# Side-chain edits in a minibinder against TmoC

The starting design is a 76-residue helical minibinder that rests its third and fourth helices, and the loop between them, against the TmoC subunit of toluene-4-monooxygenase from Actinomycetota. All complexes are computed models, and the binding outcomes drawn from them are predictions, not measurements.

Target sequence: MSDVEVGWADALELGELWEGDIIDVELHGEQVLLVHHAGGEILAFQGMCPHQEVLLADGNWNDESGVLECPGHHWQFDMRTGDGLNPTGCRLYRFPVRVADEQIQVGIPCDGVRHHNRANDS

Starting binder sequence: SRELIRYIVDNVAELEDYEVEEFADMLSIEELEELLERLKERFEEVRASGVAWKYIKVLRRHRKVFRAKLRELRAQ

In silico complex, binder last:
């Protein structure tokens, strides 16, 4: 369980997110990017680029490397960890994910904290 | 129709959003299921080539429309 209390939301049926692909969804006001890595792992991240207000899902996704390049200024992220690669030092917020009855569910924080905050100085 | 499905799959990266919405309204549940399977096959072919990121972005955008229509029809 994460350090923050979450409300679980249905995001997609498992078959809707092909292995090797990404899909973004909006859940309870949060922009969520889902990644279905080779090997079956499904992860969820904040889908708004921390640099600009652009959707990461519109970026260049390389499923072999696991790297997503933001469409804005081509910032690159390791989508197994959420870490920025070029530049380093930034990190995508990661949402909890679970699969139940062929449904991908995402844990959306309900603690009043805005996890989509775009820090102008970060 | 199979002819429409083949056209959509062959031209998926060239279709405009309004065309995809119109085509989605023409398809039955069974046709949408077939279309989505064919698009999955195309996705696998294209991503194995290694240079098709822009194509896949457009395919993904259009797939959302067809998936949404399928969910709508199944809920009726």
């Amino acid at each position: 369980m994460s350090d923050v209390e979450v409300g679980w939301a249905d995001a997609l049926e498992l078959g809707e997110l092909w292995e090797g692909d990404i899909i973004d969804v909006e859940l309870h006001g949060e922009q969520v990017l889902l990644v279905h890595h080779a090997g079956g792992e499904i992860l969820a991240f904040q889908g708004m680029c921390p640099h600009q207000e652009v959707l990461l899902a519109d970026g260049n996704w390389n499923d072999e490397s696991g790297v997503l390049e933001c469409p804005g200024h081509h910032w690159q992220f390791d989508m197994r960890t959420g870490d920025g690669l070029n530049p380093t030092g930034c990190r995508l917020y990661r949402f909890p994910v679970r699969v139940a009855d062929e449904q991908i569910q995402v844990g959306i924080p309900c603690d009043g904290v805005r996890h989509h905050n775009r820090a102008n100085d970060s | 129709s199979r002819e429409l499905i083949r056209y959509i799959v062959d031209n998926v990266a060239e279709l405009e959003d309004y065309e995809v919405e119109e085509f989605a309204d023409m398809l039955s549940i069974e046709e949408l299921e077939e279309l989505l399977e064919r698009l999955k096959e195309r996705f696998e072919e294209v991503r194995a080539s290694g240079v098709a990121w822009k194509y896949i972005k457009v395919l993904r955008r259009h797939r959302k429309v067809f998936r949404a229509k399928l969910r709508e029809l199944r809920a009726q």

Binder residues K40, F43, L59 and R63 gather around target W18. Along helix 4, R60, K64, R67 and R71 form salt bridges with an acidic patch made of target E13, E16, D21 and D24. Binder R47, W53 and K57 meet target D63, N60 and D58, respectively.

## E44→D

Shortening this helix 3 acid is expected to make little difference. Binder E44 only grazes target E19 and aspartate makes no lasting contact, so little is at stake. The starting design remains the incumbent, the best design so far.

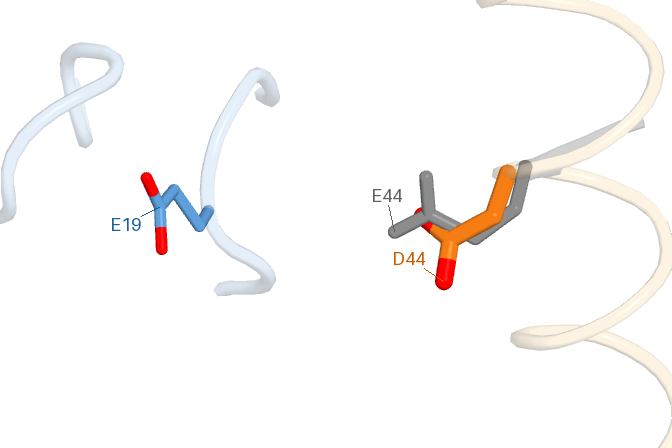
E44→D near target E19, with the old side chain gray, the new one orange and target residues blue. Each close-up shows one of several predicted models, with close polar atoms joined by dashes; the text counts only contacts that most of the models share.

## R60→L

Leucine at this helix 4 position is expected to hurt. Binder R60 forms a salt bridge with target D21, lies against target I22 and hydrogen-bonds to its backbone. Leucine can supply neither polar interaction, a likely cause, although the candidate cannot be placed reliably.

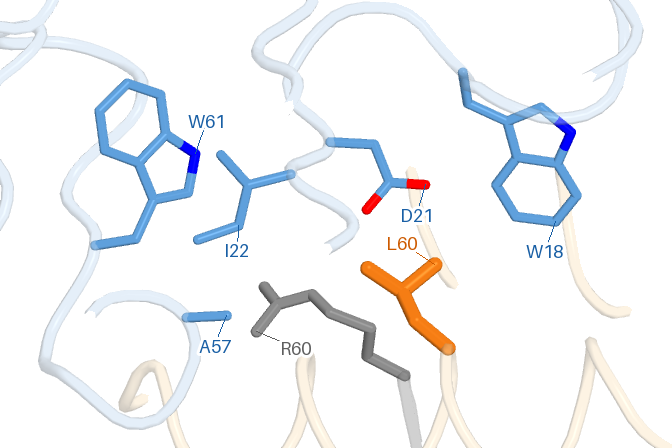
R60→L with target W18, D21 and I22.

## K40→T

This helix 3 edit is expected to hurt. Binder K40 rests against target W18, and a short, branched threonine may not reach the ring. The candidate's pose is too uncertain to confirm this.

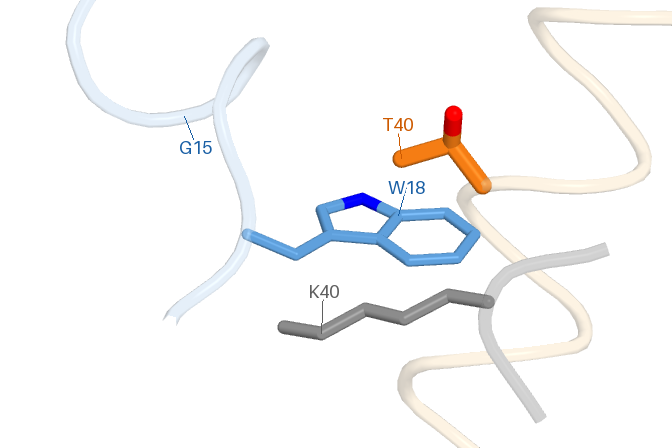
K40→T with target G15 and W18.

## W53→N

Asparagine here in helix 4 is expected to neither help nor hurt, and is not kept. Packing against target N60 gives way to a hydrogen bond with the same residue, perhaps an even trade in this setting.

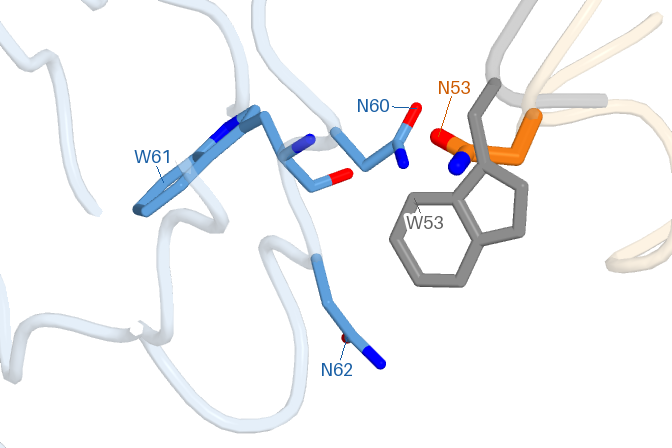
W53→N with target N60, W61 and N62.

## A48→G

Glycine in the loop is expected to help greatly, and this candidate becomes the incumbent. Binder A48 has no stable partner, whereas the G48 backbone hydrogen-bonds to target D63. Binder F43 also gains packing against target G20, and binder W53 against target G59. Glycine tolerates backbone angles that alanine disfavors, which may let the loop settle closer.

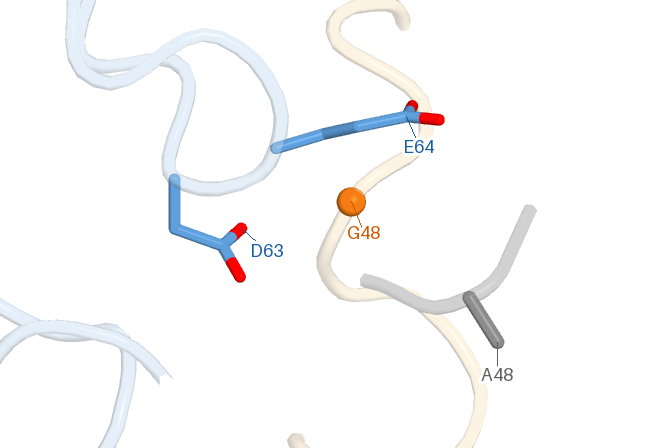
A48→G near target D63 and E64, with the old binder superimposed on the new pose.

## R63→E

Reversing this charge in helix 4 is expected to hurt badly. Binder R63 contacts target W18, hydrogen-bonds to the target E16 backbone and forms a salt bridge with target D21. Glutamate keeps only the W18 contact, and binder R60 loses its hydrogen bond to target I22. Repulsion from the nearby acids is a plausible cause.

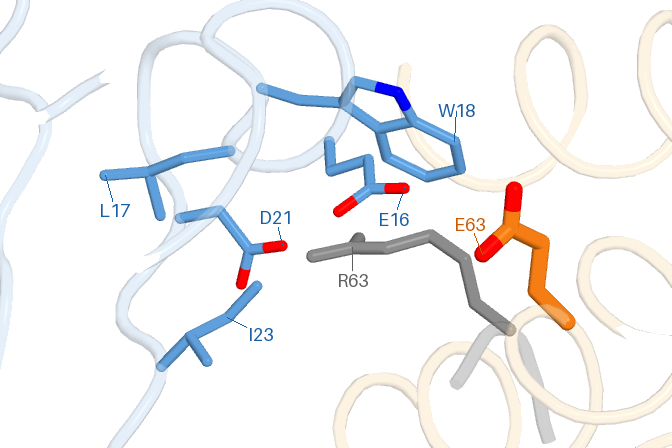
R63→E with target E16, W18 and D21.

## R60→N

This candidate's asparagine is expected to hurt. It hydrogen-bonds to target D21 but gives up the salt bridge and both contacts with target I22. Together with the leucine result, this suggests that the site needs arginine's reach and charge.

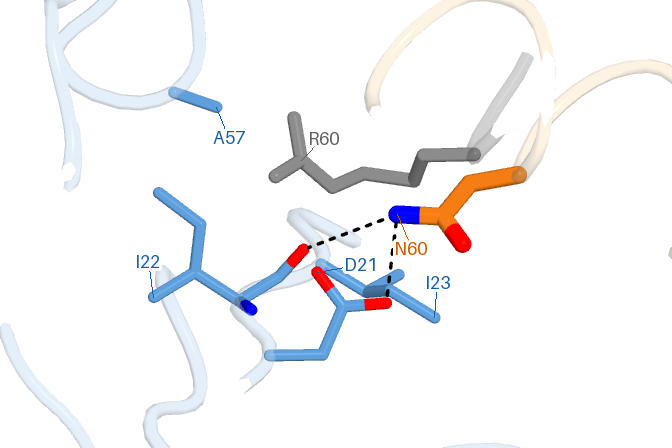
R60→N with target D21, I22 and I23.

## F43→W

Enlarging this helix 3 ring is expected to hurt severely. Tryptophan touches target W18, G20 and D21, as phenylalanine does, but two hydrogen bonds disappear elsewhere: binder G48 to target D63, and binder K57 to the target D58 backbone. The extra bulk may shift the binder enough to break them.

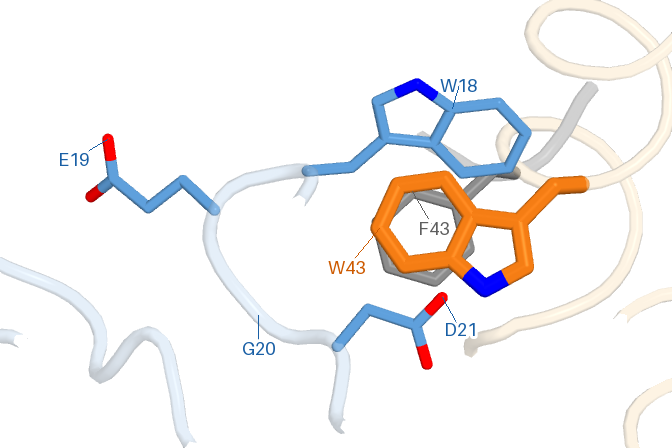
F43→W with target W18, G20 and D21.

## R47→Q

This loop edit is expected to hurt substantially. In the incumbent, R47 links two target loops through a salt bridge to D63 and a hydrogen bond to the E19 backbone. Glutamine, shorter and neutral, probably cannot do both, but the model gives no dependable placement for this candidate.

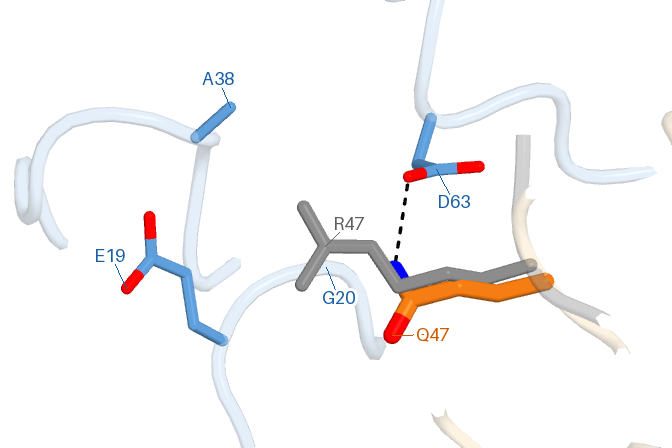
R47→Q with target E19, G20 and D63.

## R63→F

An aromatic ring at binder position 63 is expected to hurt greatly. It keeps the packing against target W18 but loses arginine's polar contacts with target E16 and D21. Binder W53 also moves from target G59 and N60 to D21, I22 and W61, suggesting that the rigid ring disturbs the wider fit.

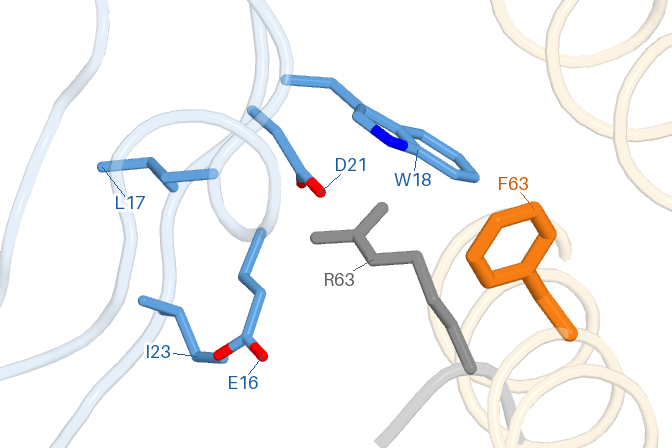
R63→F with target E16, W18 and D21.

## L59→I

Exchanging leucine for its isomer in helix 4 is expected to hurt badly. Binder L59 sits against target W18, which isoleucine scarcely reaches. Binder G48 loses its bond to target D63, and binder K64 its packing against target I23. Branching nearer the backbone seems to give the wrong shape for this site.

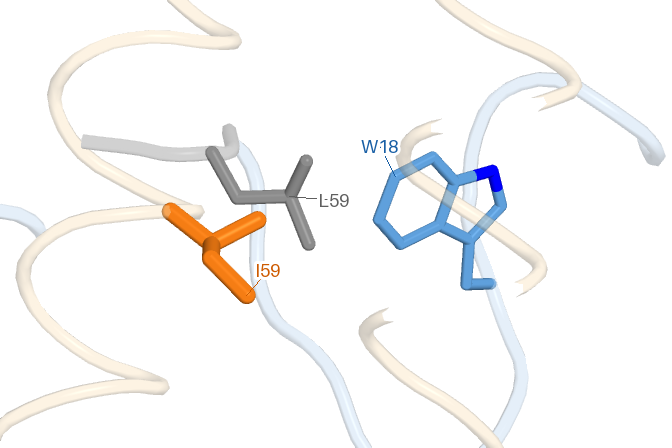
L59→I beside target W18.

## R63→A

Trimming this side chain to alanine is expected to help, and the edit joins A48→G in the incumbent. The polar contacts with target E16 and D21 vanish, contact with target W18 becomes marginal, and binder K64 leaves target I23. However, binder R67 now reaches target W18. Alanine may make room for that neighbor while avoiding glutamate's charge and phenylalanine's bulk. Lost arginine contacts alone therefore seem insufficient to explain those two results.

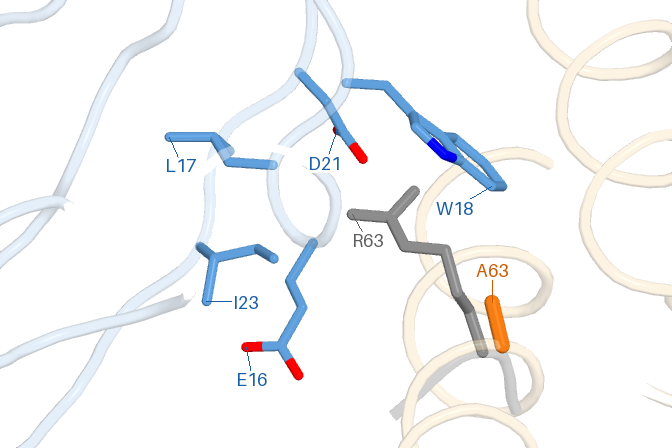
R63→A with target E16, W18 and D21.

## R67→F

Phenylalanine one turn further along helix 4 is expected to help and is carried into the incumbent. It gives up arginine's hydrogen bond to the target E16 backbone but still lies against target E16 and W18, while binder K64 regains target I23. With the small A63 nearby, an aromatic ring may cover the tryptophan better than a flexible, charged chain.

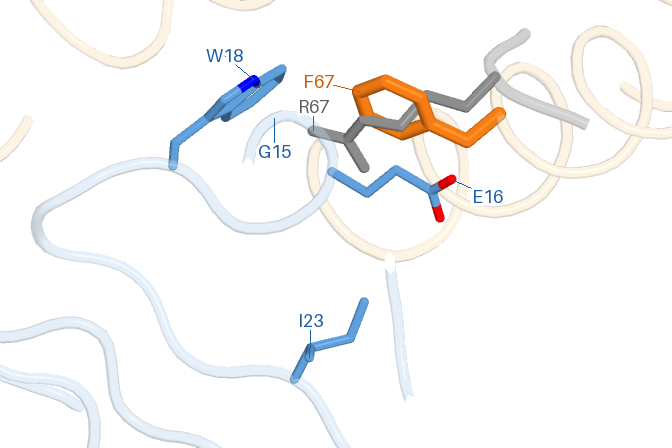
R67→F with target E16, W18 and I23.

## F43→Y

Adding a hydroxyl is expected to leave binding about the same, so the incumbent stands. Tyrosine retains packing against target W18 and D21 and hydrogen-bonds to the target backbone at E19, G20 and D21. Its packing against G20 is lost, as is that of binder R47 against target D63. These losses, and the cost of removing water from the hydroxyl, may offset the new bonds.

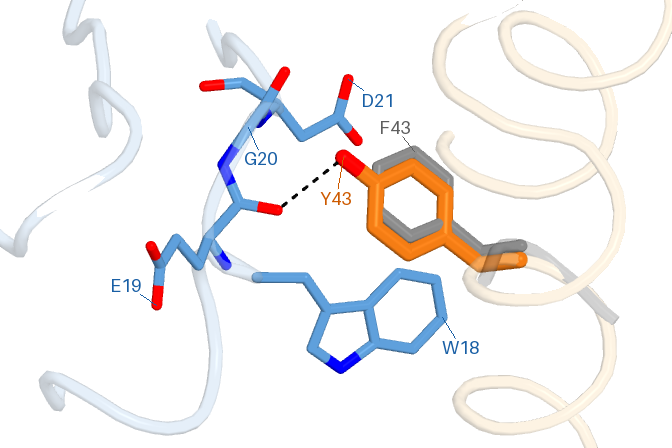
F43→Y with target W18, E19, G20 and D21.

## W53→N on the A48→G/R63→A/R67→F background

On this incumbent, the previously neutral edit is expected to hurt severely. Binder W53 now covers target G59 as well as N60. Asparagine keeps the N60 contact and hydrogen-bonds to the target W61 backbone, but leaves G59. New contacts from binder R47 to target E19 and binder R71 to target E13 do not compensate. The broad ring may matter more once it spans both residues.

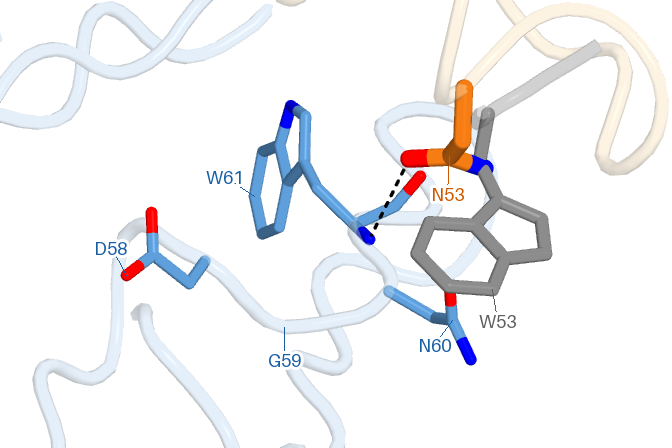
W53→N with target G59, N60 and W61.

## K57→A

Little change is expected from removing this helix 4 lysine, and the incumbent keeps it. Binder K57 leans on target D58 and hydrogen-bonds to its backbone, whereas alanine makes no persistent contact. The contacts do not explain why the loss is tolerated.

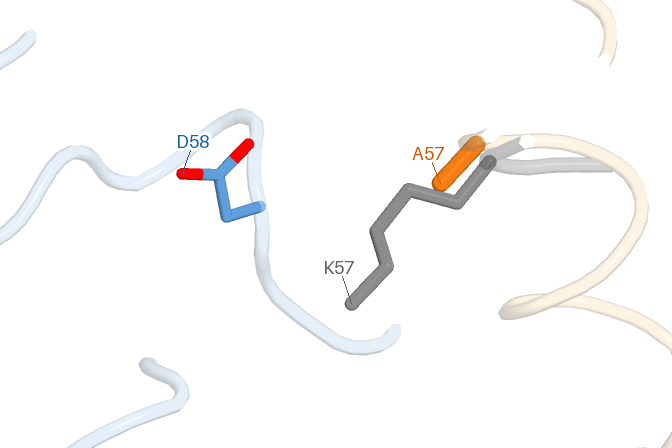
K57→A beside target D58.

## A48→G/R63→A/R67→F

The best design overall carries these three edits. Its interface is modeled with confidence, and it is predicted to bind far better than the start.

Final binder sequence: SRELIRYIVDNVAELEDYEVEEFADMLSIEELEELLERLKERFEEVRGSGVAWKYIKVLRRHAKVFFAKLRELRAQ

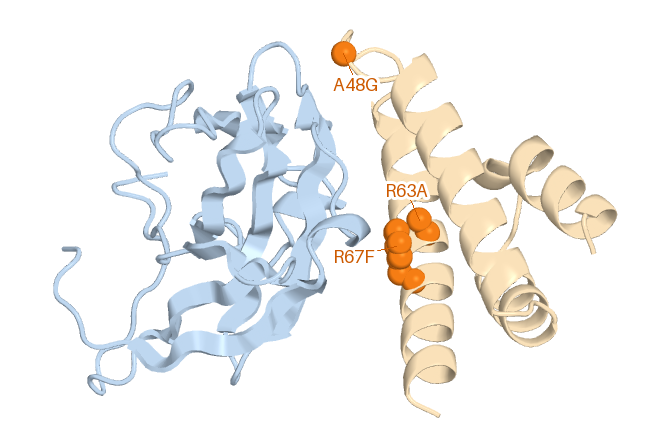
The final complex, with the target pale blue, the binder pale orange and the side chains changed by A48→G/R63→A/R67→F as orange spheres.

## What the target wants from a binder

The predictions favor closely fitted packing around target W18, supplied by binder L39, K40, F43, L59 and F67, with a small alanine at 63. Position 43 accepts phenylalanine or tyrosine. Around this patch, they favor arginines at binder positions 47 and 60 to pair with target D63 and D21, glycine at 48 for a backbone hydrogen bond to target D63, and, in the final setting, tryptophan at 53 over target G59 and N60. Binder positions 44 and 57 tolerate the shorter residues tried.

The predictions disfavor shorter, neutral replacements for binder R47 or R60, the β-branched residues tried at 40 and 59, tryptophan at 43, and an acid or bulky ring at 63. Although the site is acidic, they do not reward positive charge everywhere: at binder positions 63 and 67, beside target W18, nonpolar side chains of suitable size fare better.